# Changing a minibinder against a DUF3052 domain-containing protein

The target is a DUF3052 domain-containing protein.

Target sequence: MSTSASERDMQDSASTPLDFQRGQYVQEIGYDEDVDFDLRESIEEVLEEELADDDVDDVFDAIIMWWRADDPDLTDAIVDAQTTLSTGGIIWLLTPKPNRDGHIRPADISDAAPTAGMHVTSTVSAAPDWSGYRLVGKKNYG

Starting minibinder: QPFFAEYYFEDEVLEENGEDIEEDYYRLLQRRQQGELDEDQEYVYRFLMAAYYYYLQYRAAAAQ

This is the structural model for those sequences.
Amino acid sequence: MSTSASERDMQDSASTPLDFQRGQYVQEIGYDEDVDFDLRESIEEVLEEELADDDVDDVFDAIIMWWRADDPDLTDAIVDAQTTLSTGGIIWLLTPKPNRDGHIRPADISDAAPTAGMHVTSTVSAAPDWSGYRLVGKKNYG
Amino acid sequence: QPFFAEYYFEDEVLEENGEDIEEDYYRLLQRRQQGELDEDQEYVYRFLMAAYYYYLQYRAAAAQ
């Protein structure tokens, strides 16, 4: 009885490795044909809302940002993303893994973040071809 | 060694990036020992130090 429920919960842990929660308002920046569509669907299931695209002028609880080395300057992108981000909000930066074109070294992401007023606290394998970097504000980090 | 409870690194990330993390950590460590890091670069150093620490733990566990 209780053992079966525990085993089902472990087997049902198909939630995204990113720390989104139901009811959050989340913007998506840098969408293109190379994004992981299963991950996007998993995130929208957790949120119970669609991700807002990058031209929505609103205030968001968090941002997903798909970014490649050949996209525009990363520091500028993080600064621009913050214009629609609520105080204390987070950015999940998703970048190609090391064996893909467009990969960005962890040190380079960590370098861009403080310049843009944020810093990295978590790194995860967000999807088969994407690494995830959790950015929080330097003020919120303490 | 410093306590890094605020950082989280999945094993797959450490495995895939470990050599770059090690290289970049020692480069920044050398600059830090020469007093060359500004405040923003201290954030980079702290991130790399935590990443390298967990990378070494990952390697030690994988060797067992």
């Amino acid at each position: 009885m209780s053992t079966s429920a525990s085993e089902r919960d472990m087997q049902d842990s198909a939630s995204t490795p990113l720390d989104f929660q139901r009811g959050q308002y989340v913007q998506e920046i840098g969408y293109d044909e190379d994004v992981d569509f299963d991950l996007r669907e998993s995130i929208e299931e957790v949120l119970e809302e669609e991700l807002a695209d990058d031209d929505v002028d609103d205030v968001f609880d968090a941002i997903i940002m798909w970014w490649r080395a050949d996209d525009p300057d990363l520091t500028d992108a993080i600064v621009d993303a913050q214009t629609t981000l609520s105080t204390g909000g987070i950015i999940w930066l998703l970048t190609p893994k090391p064996n893909r074109d467009g990969h960005i070294r962890p040190a380079d992401i960590s370098d861009a973040a403080p310049t843009a007023g944020m810093h990295v606290t978590s790194t995860v394998s967000a999807a088969p071809d994407w690494s995830g970097y959790r950015l929080v504000g330097k003020k919120n980090y303490g | 060694q410093p306590f890094f409870a605020e950082y989280y690194f999945e094993d797959e990330v450490l495995e895939e990036n470990g050599e770059d993390i090690e290289e970049d950590y020692y480069r920044l460590l050398q600059r830090r020992q020469q007093g060359e890091l500004d405040e923003d670069q201290e954030y980079v150093y702290r991130f790399l130090m935590a990443a390298y620490y967990y990378y070494l733990q990952y390697r030690a566990a994988a060797a067992q």

All structures and binding effects here are predictions from computer-modelled interfaces, not measurements.

## Design 1: Y8H, E10D, E16D

Q: What happens when the starting binder, our first template, gets a loop histidine and two shorter acids?

A: It is predicted to bind worse. Binder H8 keeps the tyrosine's backbone hydrogen bond to target T123 but loses the one to T121, along with contact with V124. D10 preserves the glutamate's contacts, while D16, in the binder's first helix, still meets target P98 but no longer reaches K97.

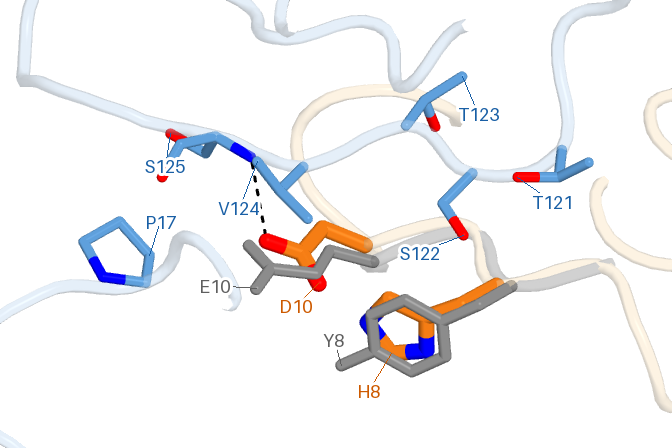
Y8H and E10D beside target T121 to S125, with old side chains gray, new ones orange and target residues blue. In every panel, a dashed line is a polar contact in that particular model; only those that persist from model to model count as bonds in the text.

## Design 2: E12D, Y43D, F47Y

Q: How does the template respond to a shorter acid at 12 and two replaced aromatics in its second helix?

A: The design is predicted to bind far worse, and cannot be placed reliably on the target. In the template, E12 forms a salt bridge with target K97, Y43 lies against target P114, H119 and K138, and F47 sits among target P106, S110, V120 and T123. Making both aromatic sites more polar may spoil their packing.

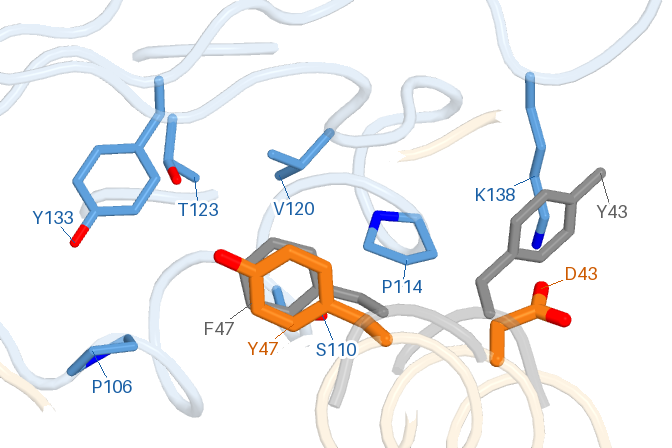
F47Y and Y43D near target P106, S110, P114, V120 and K138.

## Design 3: F9P, D40E

Q: What about a proline in the binder's loop and a longer acid at 40?

A: This pair is predicted to bind much worse, leaving the binding position uncertain. Template F9 rests on target T123, and template D40 pairs with target K138. Proline restricts the backbone, so it could distort the stretch that hydrogen-bonds to the target's strand, though D40E may also contribute.

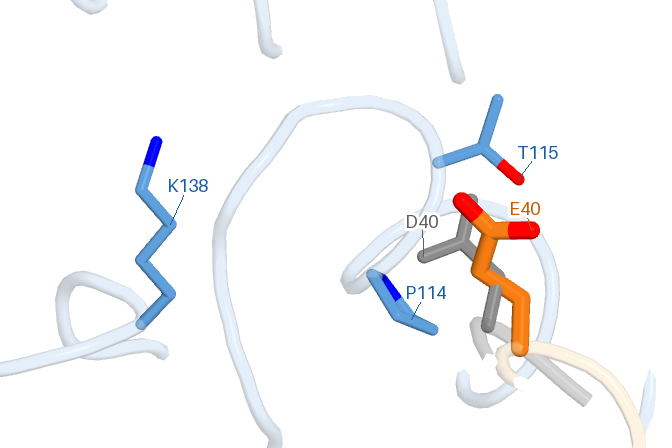
D40E beside target P114, T115 and K138.

## Design 4: E16V, N17F, F47V

Q: Suppose binder positions 16 and 17 turn hydrophobic while 47 shrinks?

A: The result is predicted to bind far worse, with no dependable model of the complex. Template E16 lies against target K97 and P98, and template N17 against target P106. Phenylalanine may be too bulky at 17, and valine is probably too short to fill the space F47 occupies.

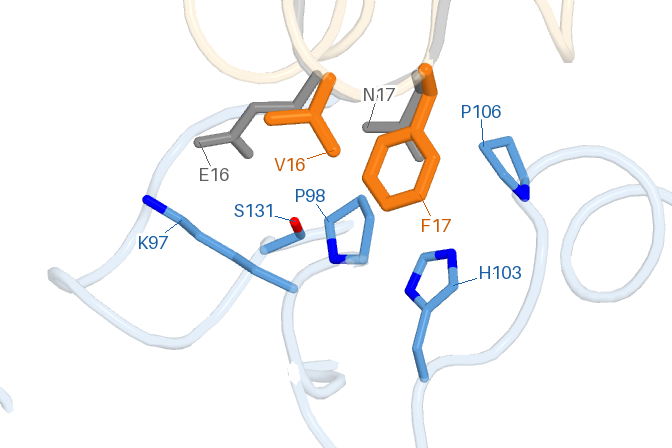
N17F and E16V, laid onto the template's pose, near target K97, P98 and P106.

## Design 5: E6S, Y43M

Q: What do serine at binder position 6 and methionine at 43 do?

A: The binder is predicted to bind worse, and it sits differently on the target. S6 gives up a faint contact with target T121. Where the tyrosine meets target P114, H119 and K138, the flexible methionine only grazes V120 and T123, so the loss may reflect the altered placement as a whole.

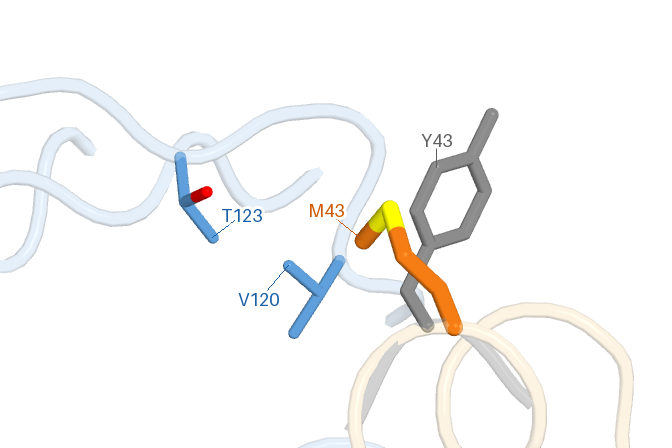
Y43M near target V120 and T123, with the old binder laid onto the new pose.

## Design 6: Y8H, E10D, L28Y

Q: How do the loop changes from design 1 fare alongside a tyrosine at 28?

A: This combination is predicted to bind far better and becomes the template. Binder H8 keeps the backbone hydrogen bonds to target T121 and T123, and leans on S122 instead of V124. Binder D10 retains its predecessor's contacts, and Y28 brushes target D111, whereas the leucine has no lasting partner.

These small differences hardly explain so large a gain. Design 1 also carries E16D, so the comparison does not isolate L28Y.

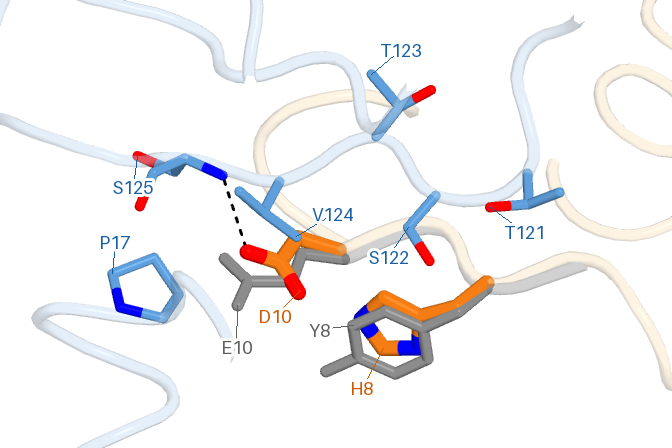
Y8H and E10D along target T121, S122, T123, V124 and S125.

## Design 7: E6T, D24W, D40N

Q: What if three of the new template's acids become neutral?

A: The design is predicted to bind about as well, and the template stays. Binder W24 loses the salt bridge to target R105 but still meets A107, and binder N40 replaces a salt bridge to target K138 with a hydrogen bond. The binder also shifts: its T6 and Y7 gain hydrogen bonds to the target strand as H8 and D10 lose some. The gains may offset the losses.

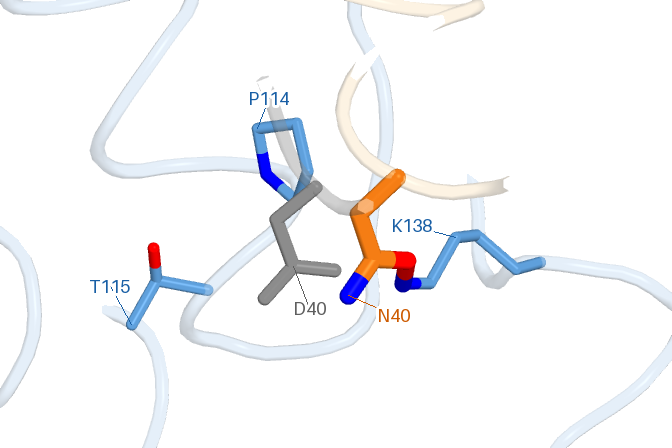
D40N next to target P114, T115 and K138.

## Design 8: E12S, D20E, F47L

Q: What comes of serine at binder position 12, a longer acid at 20 and leucine at 47?

A: It is predicted to bind much worse, and no trustworthy arrangement emerges. Template E12 and D20 form salt bridges with target K97 and R105, respectively. Serine removes a charge, glutamate moves one outward, and leucine lacks the flat ring that covers target P106, S110 and V120. Any of these could matter.

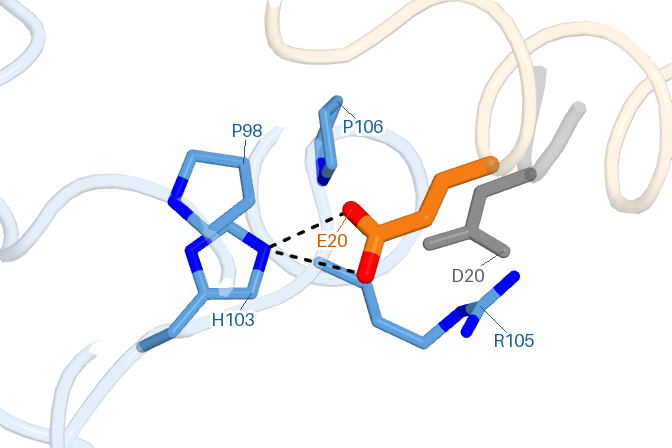
D20E near target H103, R105 and P106.

## Design 9: D20E, D24E, A50T

Q: How does the binder fare with glutamates at 20 and 24, plus threonine at 50?

A: This version is predicted to bind far worse, with its placement unresolved. Both template aspartates pair with target R105, while binder A50 has no consistent target contact. Charge is unchanged, so the longer acids may fit the arginine poorly, or the branched threonine may disturb the binder's helix.

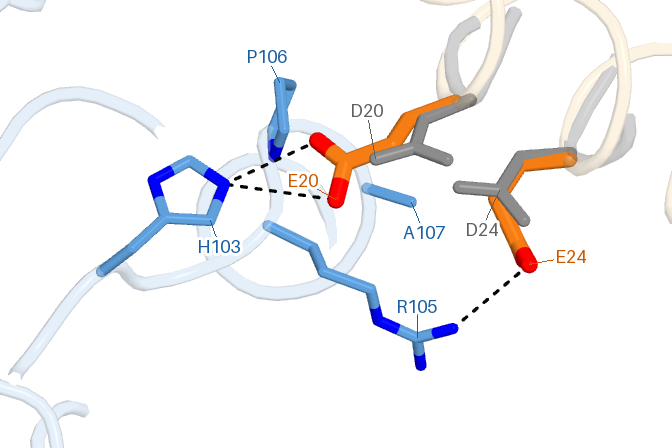
D24E and D20E around target R105, P106 and A107.

## Design 10: A5G, V13A

Q: What follows from trimming the binder's side chains at 5 and 13?

A: The trimmed design is predicted to bind far worse. Binder A13 touches target T123 and V124 as the valine does, and position 5 stays out of the interface. Elsewhere, binder H8 loses target S122 and binder F47 loses target P106, although polar contacts form with target K97 and H103. This mixed picture does not explain the size of the drop.

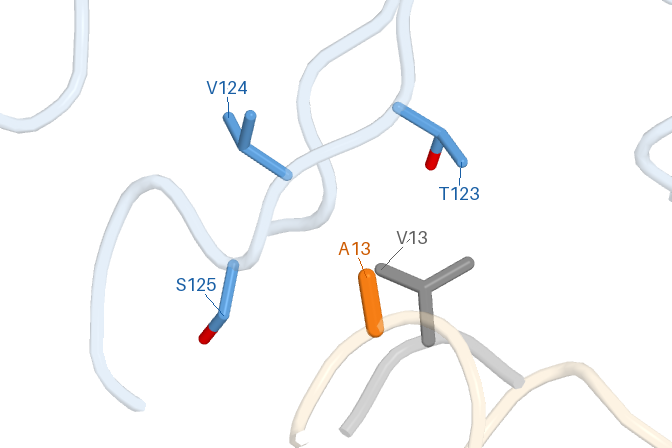
V13A facing target T123, V124 and S125.

## Design 11: Y7T, Y28K, F47L

Q: What is the effect of replacing three aromatic binder residues at once?

A: The binder is predicted to bind much worse, and its position becomes unclear. Template Y7 rests on target T121, template Y28 skims target D111, and F47 covers the patch around target P106. Lost ring surface is a plausible cause, but no single change can be blamed.

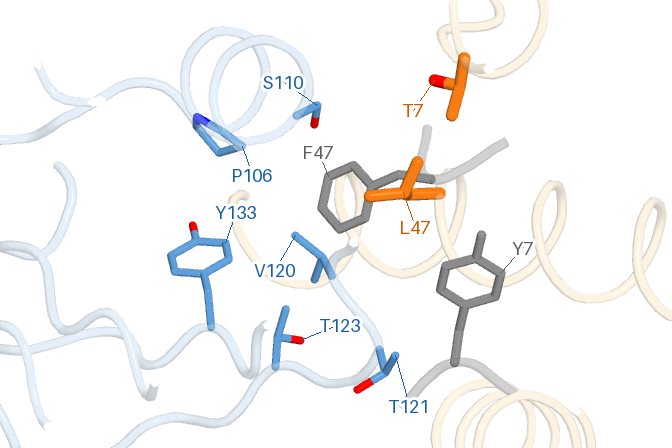
F47L and Y7T with target P106, S110, V120 and T121.

## Design 12: D10A, E16L, L48F

Q: And if the binder's acids at 10 and 16 become nonpolar while 48 grows?

A: That design is predicted to bind far worse, without a reliable bound structure. Template D10 hydrogen-bonds to the backbone of target T123 and S125, while template E16 and L48 meet target P98 and A107, respectively. Alanine cannot make side-chain hydrogen bonds, and phenylalanine might crowd the target helix.

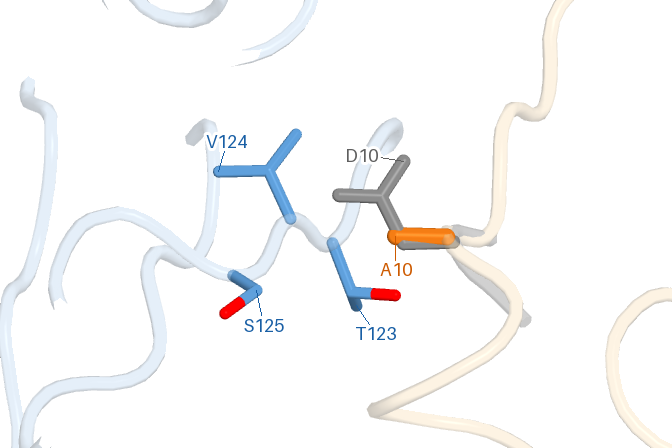
D10A beside target T123, V124 and S125.

## Design 13: F9H, V13L, D24Q

Q: Where do histidine at 9, leucine at 13 and glutamine at 24 leave the binder?

A: It is predicted to bind far worse, and the new contacts are too uncertain to read. Template F9 and V13 both lie against target T123, where a more polar ring or a longer side chain may fit badly. Glutamine also removes a charge facing target R105, though design 7 tolerates that loss.

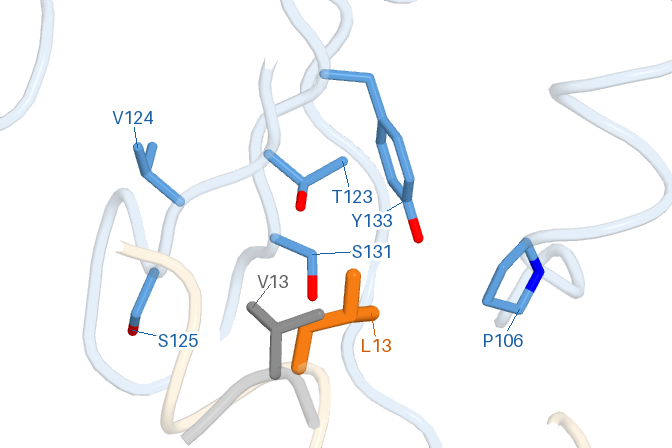
V13L among target P106, T123, V124, S125 and Y133.

## Design 14: E16D, N17L

Q: How does a shorter acid at binder position 16 work with leucine next door?

A: The pair is predicted to bind better, and both changes enter the template. Binder D16 trades contact with target P98 for a salt bridge with K97. Binder L17 spans target P98 and P106, where asparagine reaches only P106, and binder D20 gains a hydrogen bond to target H103.

Leucine suits the nonpolar proline rings, and may help position D16, which misses K97 in design 1.

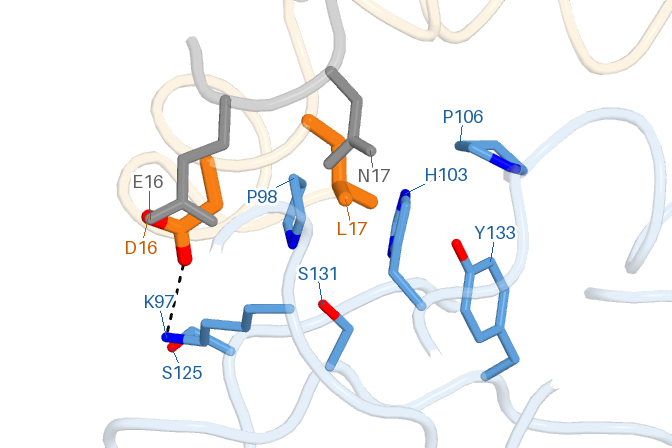
N17L and E16D near target K97, P98, H103 and P106.

## Design 15: E12D, D20E, D24E

Q: What happens if three binder acids change length but keep their charge?

A: The design is predicted to bind much worse. Binder D12 loses the salt bridge to target K97 and only grazes S125. Binder E20 and the unchanged E23 lose their salt bridges to target R105, although binder E24 keeps its own. Where the charges sit appears to matter around this arginine.

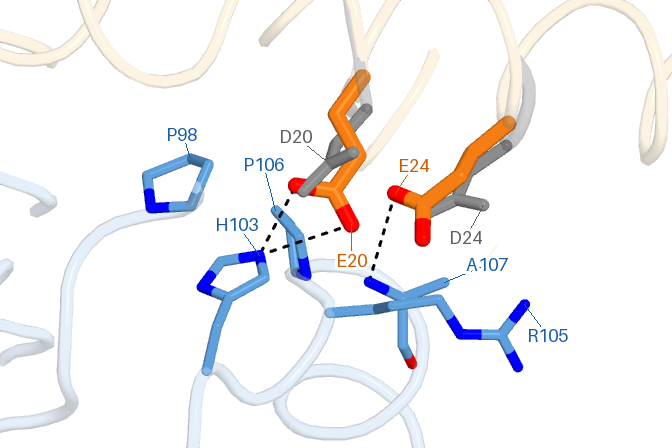
D20E and D24E beside target H103, R105, P106 and A107.

## Design 16: L17Y, D24E

Q: What does tyrosine at binder position 17 bring, together with glutamate at 24?

A: This binder is predicted to bind far worse. Its Y17 keeps both target prolines, adds H103 and hydrogen-bonds to S131. However, its E24 loses touch with target R105 and A107, and its D16 no longer lies against target K97. The larger ring may gain local contacts at the expense of the helix's overall fit.

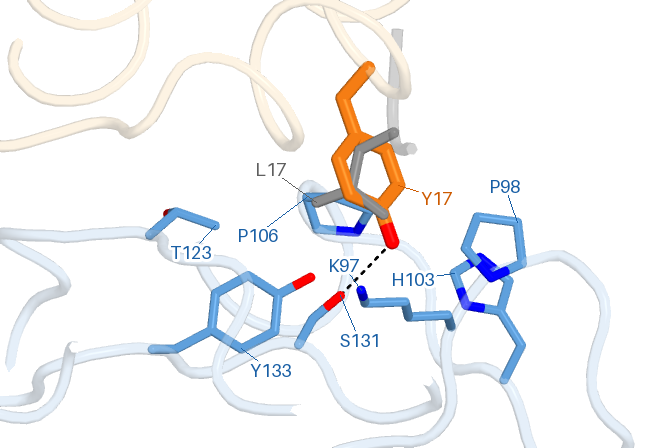
L17Y among target P98, H103, P106 and S131.

## Design 17: H8P, D16E, Y43E

Q: How does the template take proline at 8 and glutamates at 16 and 43?

A: The result is predicted to bind far worse. Binder P8 loses the backbone hydrogen bonds to target T121 and T123, and neighbouring binder F9 and D10 also let go of T123. Proline has no backbone NH to donate, which probably undermines the pairing. Binder E43 keeps only faint contacts, with target P114 and K138, and a new hydrogen bond from binder E16 to target S125 apparently cannot compensate.

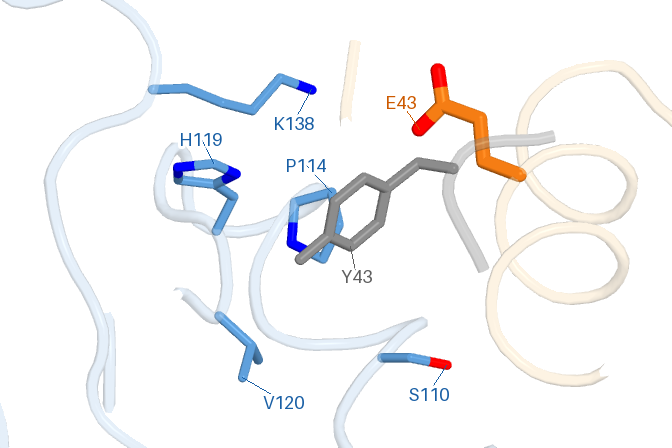
Y43E near target S110, P114, H119, V120 and K138.

## Design 18: V13A, E19P, Y43N

Q: What about alanine at binder position 13, proline at 19 and asparagine at 43?

A: This design is predicted to bind better and becomes the template. Binder A13 still meets target T123 and V124 but not S125. Position 19 remains outside the interface, and N43 gives up the tyrosine's contacts with target S110, P114, H119 and V120. Binder Y7 picks up target H119, while binder E12 and D40 lose their salt bridges. The contacts do not account for the improvement.

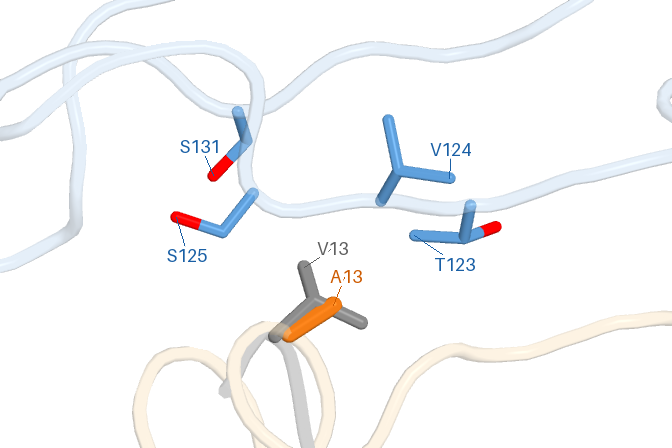
V13A beside target T123, V124, S125 and S131.

## What this target wants from a binder

Design 18 is the best overall and is predicted to bind far better than the start. It carries Y8H, E10D, V13A, E16D, N17L, E19P, L28Y and Y43N.

Final sequence: QPFFAEYHFDDEALEDLGPDIEEDYYRYLQRRQQGELDEDQENVYRFLMAAYYYYLQYRAAAAQ

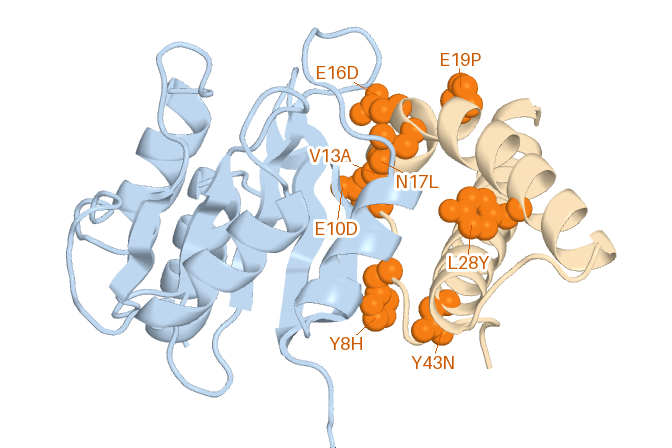
The final complex, with the target pale blue, the binder pale orange and side chains that differ from the start as orange spheres.

The predictions favor a binder loop whose positions 8 to 10 run along the target strand, with backbone hydrogen bonds to T121 and T123 and an acid at 10 reaching the backbone of target S125. In the first helix, they favor alanine or valine at 13, depending on context, and aspartate at 16 for target K97 together with leucine at 17 for target P98 and P106. Binder D20, E23 and D24 supply negative charge around target R105. From the second helix, hydrophobic V44, F47 and L48 cover the target helix between P106 and D111, while a ring at binder position 43 is dispensable in the final design.

Because changes always come in groups, the warnings are inferences. The predictions argue against proline at binder position 8 or 9, an aromatic ring at 17, glutamate at 20 or 24, and replacing F47 with tyrosine, valine or leucine. Every design carrying one of these is predicted to bind far worse than its template.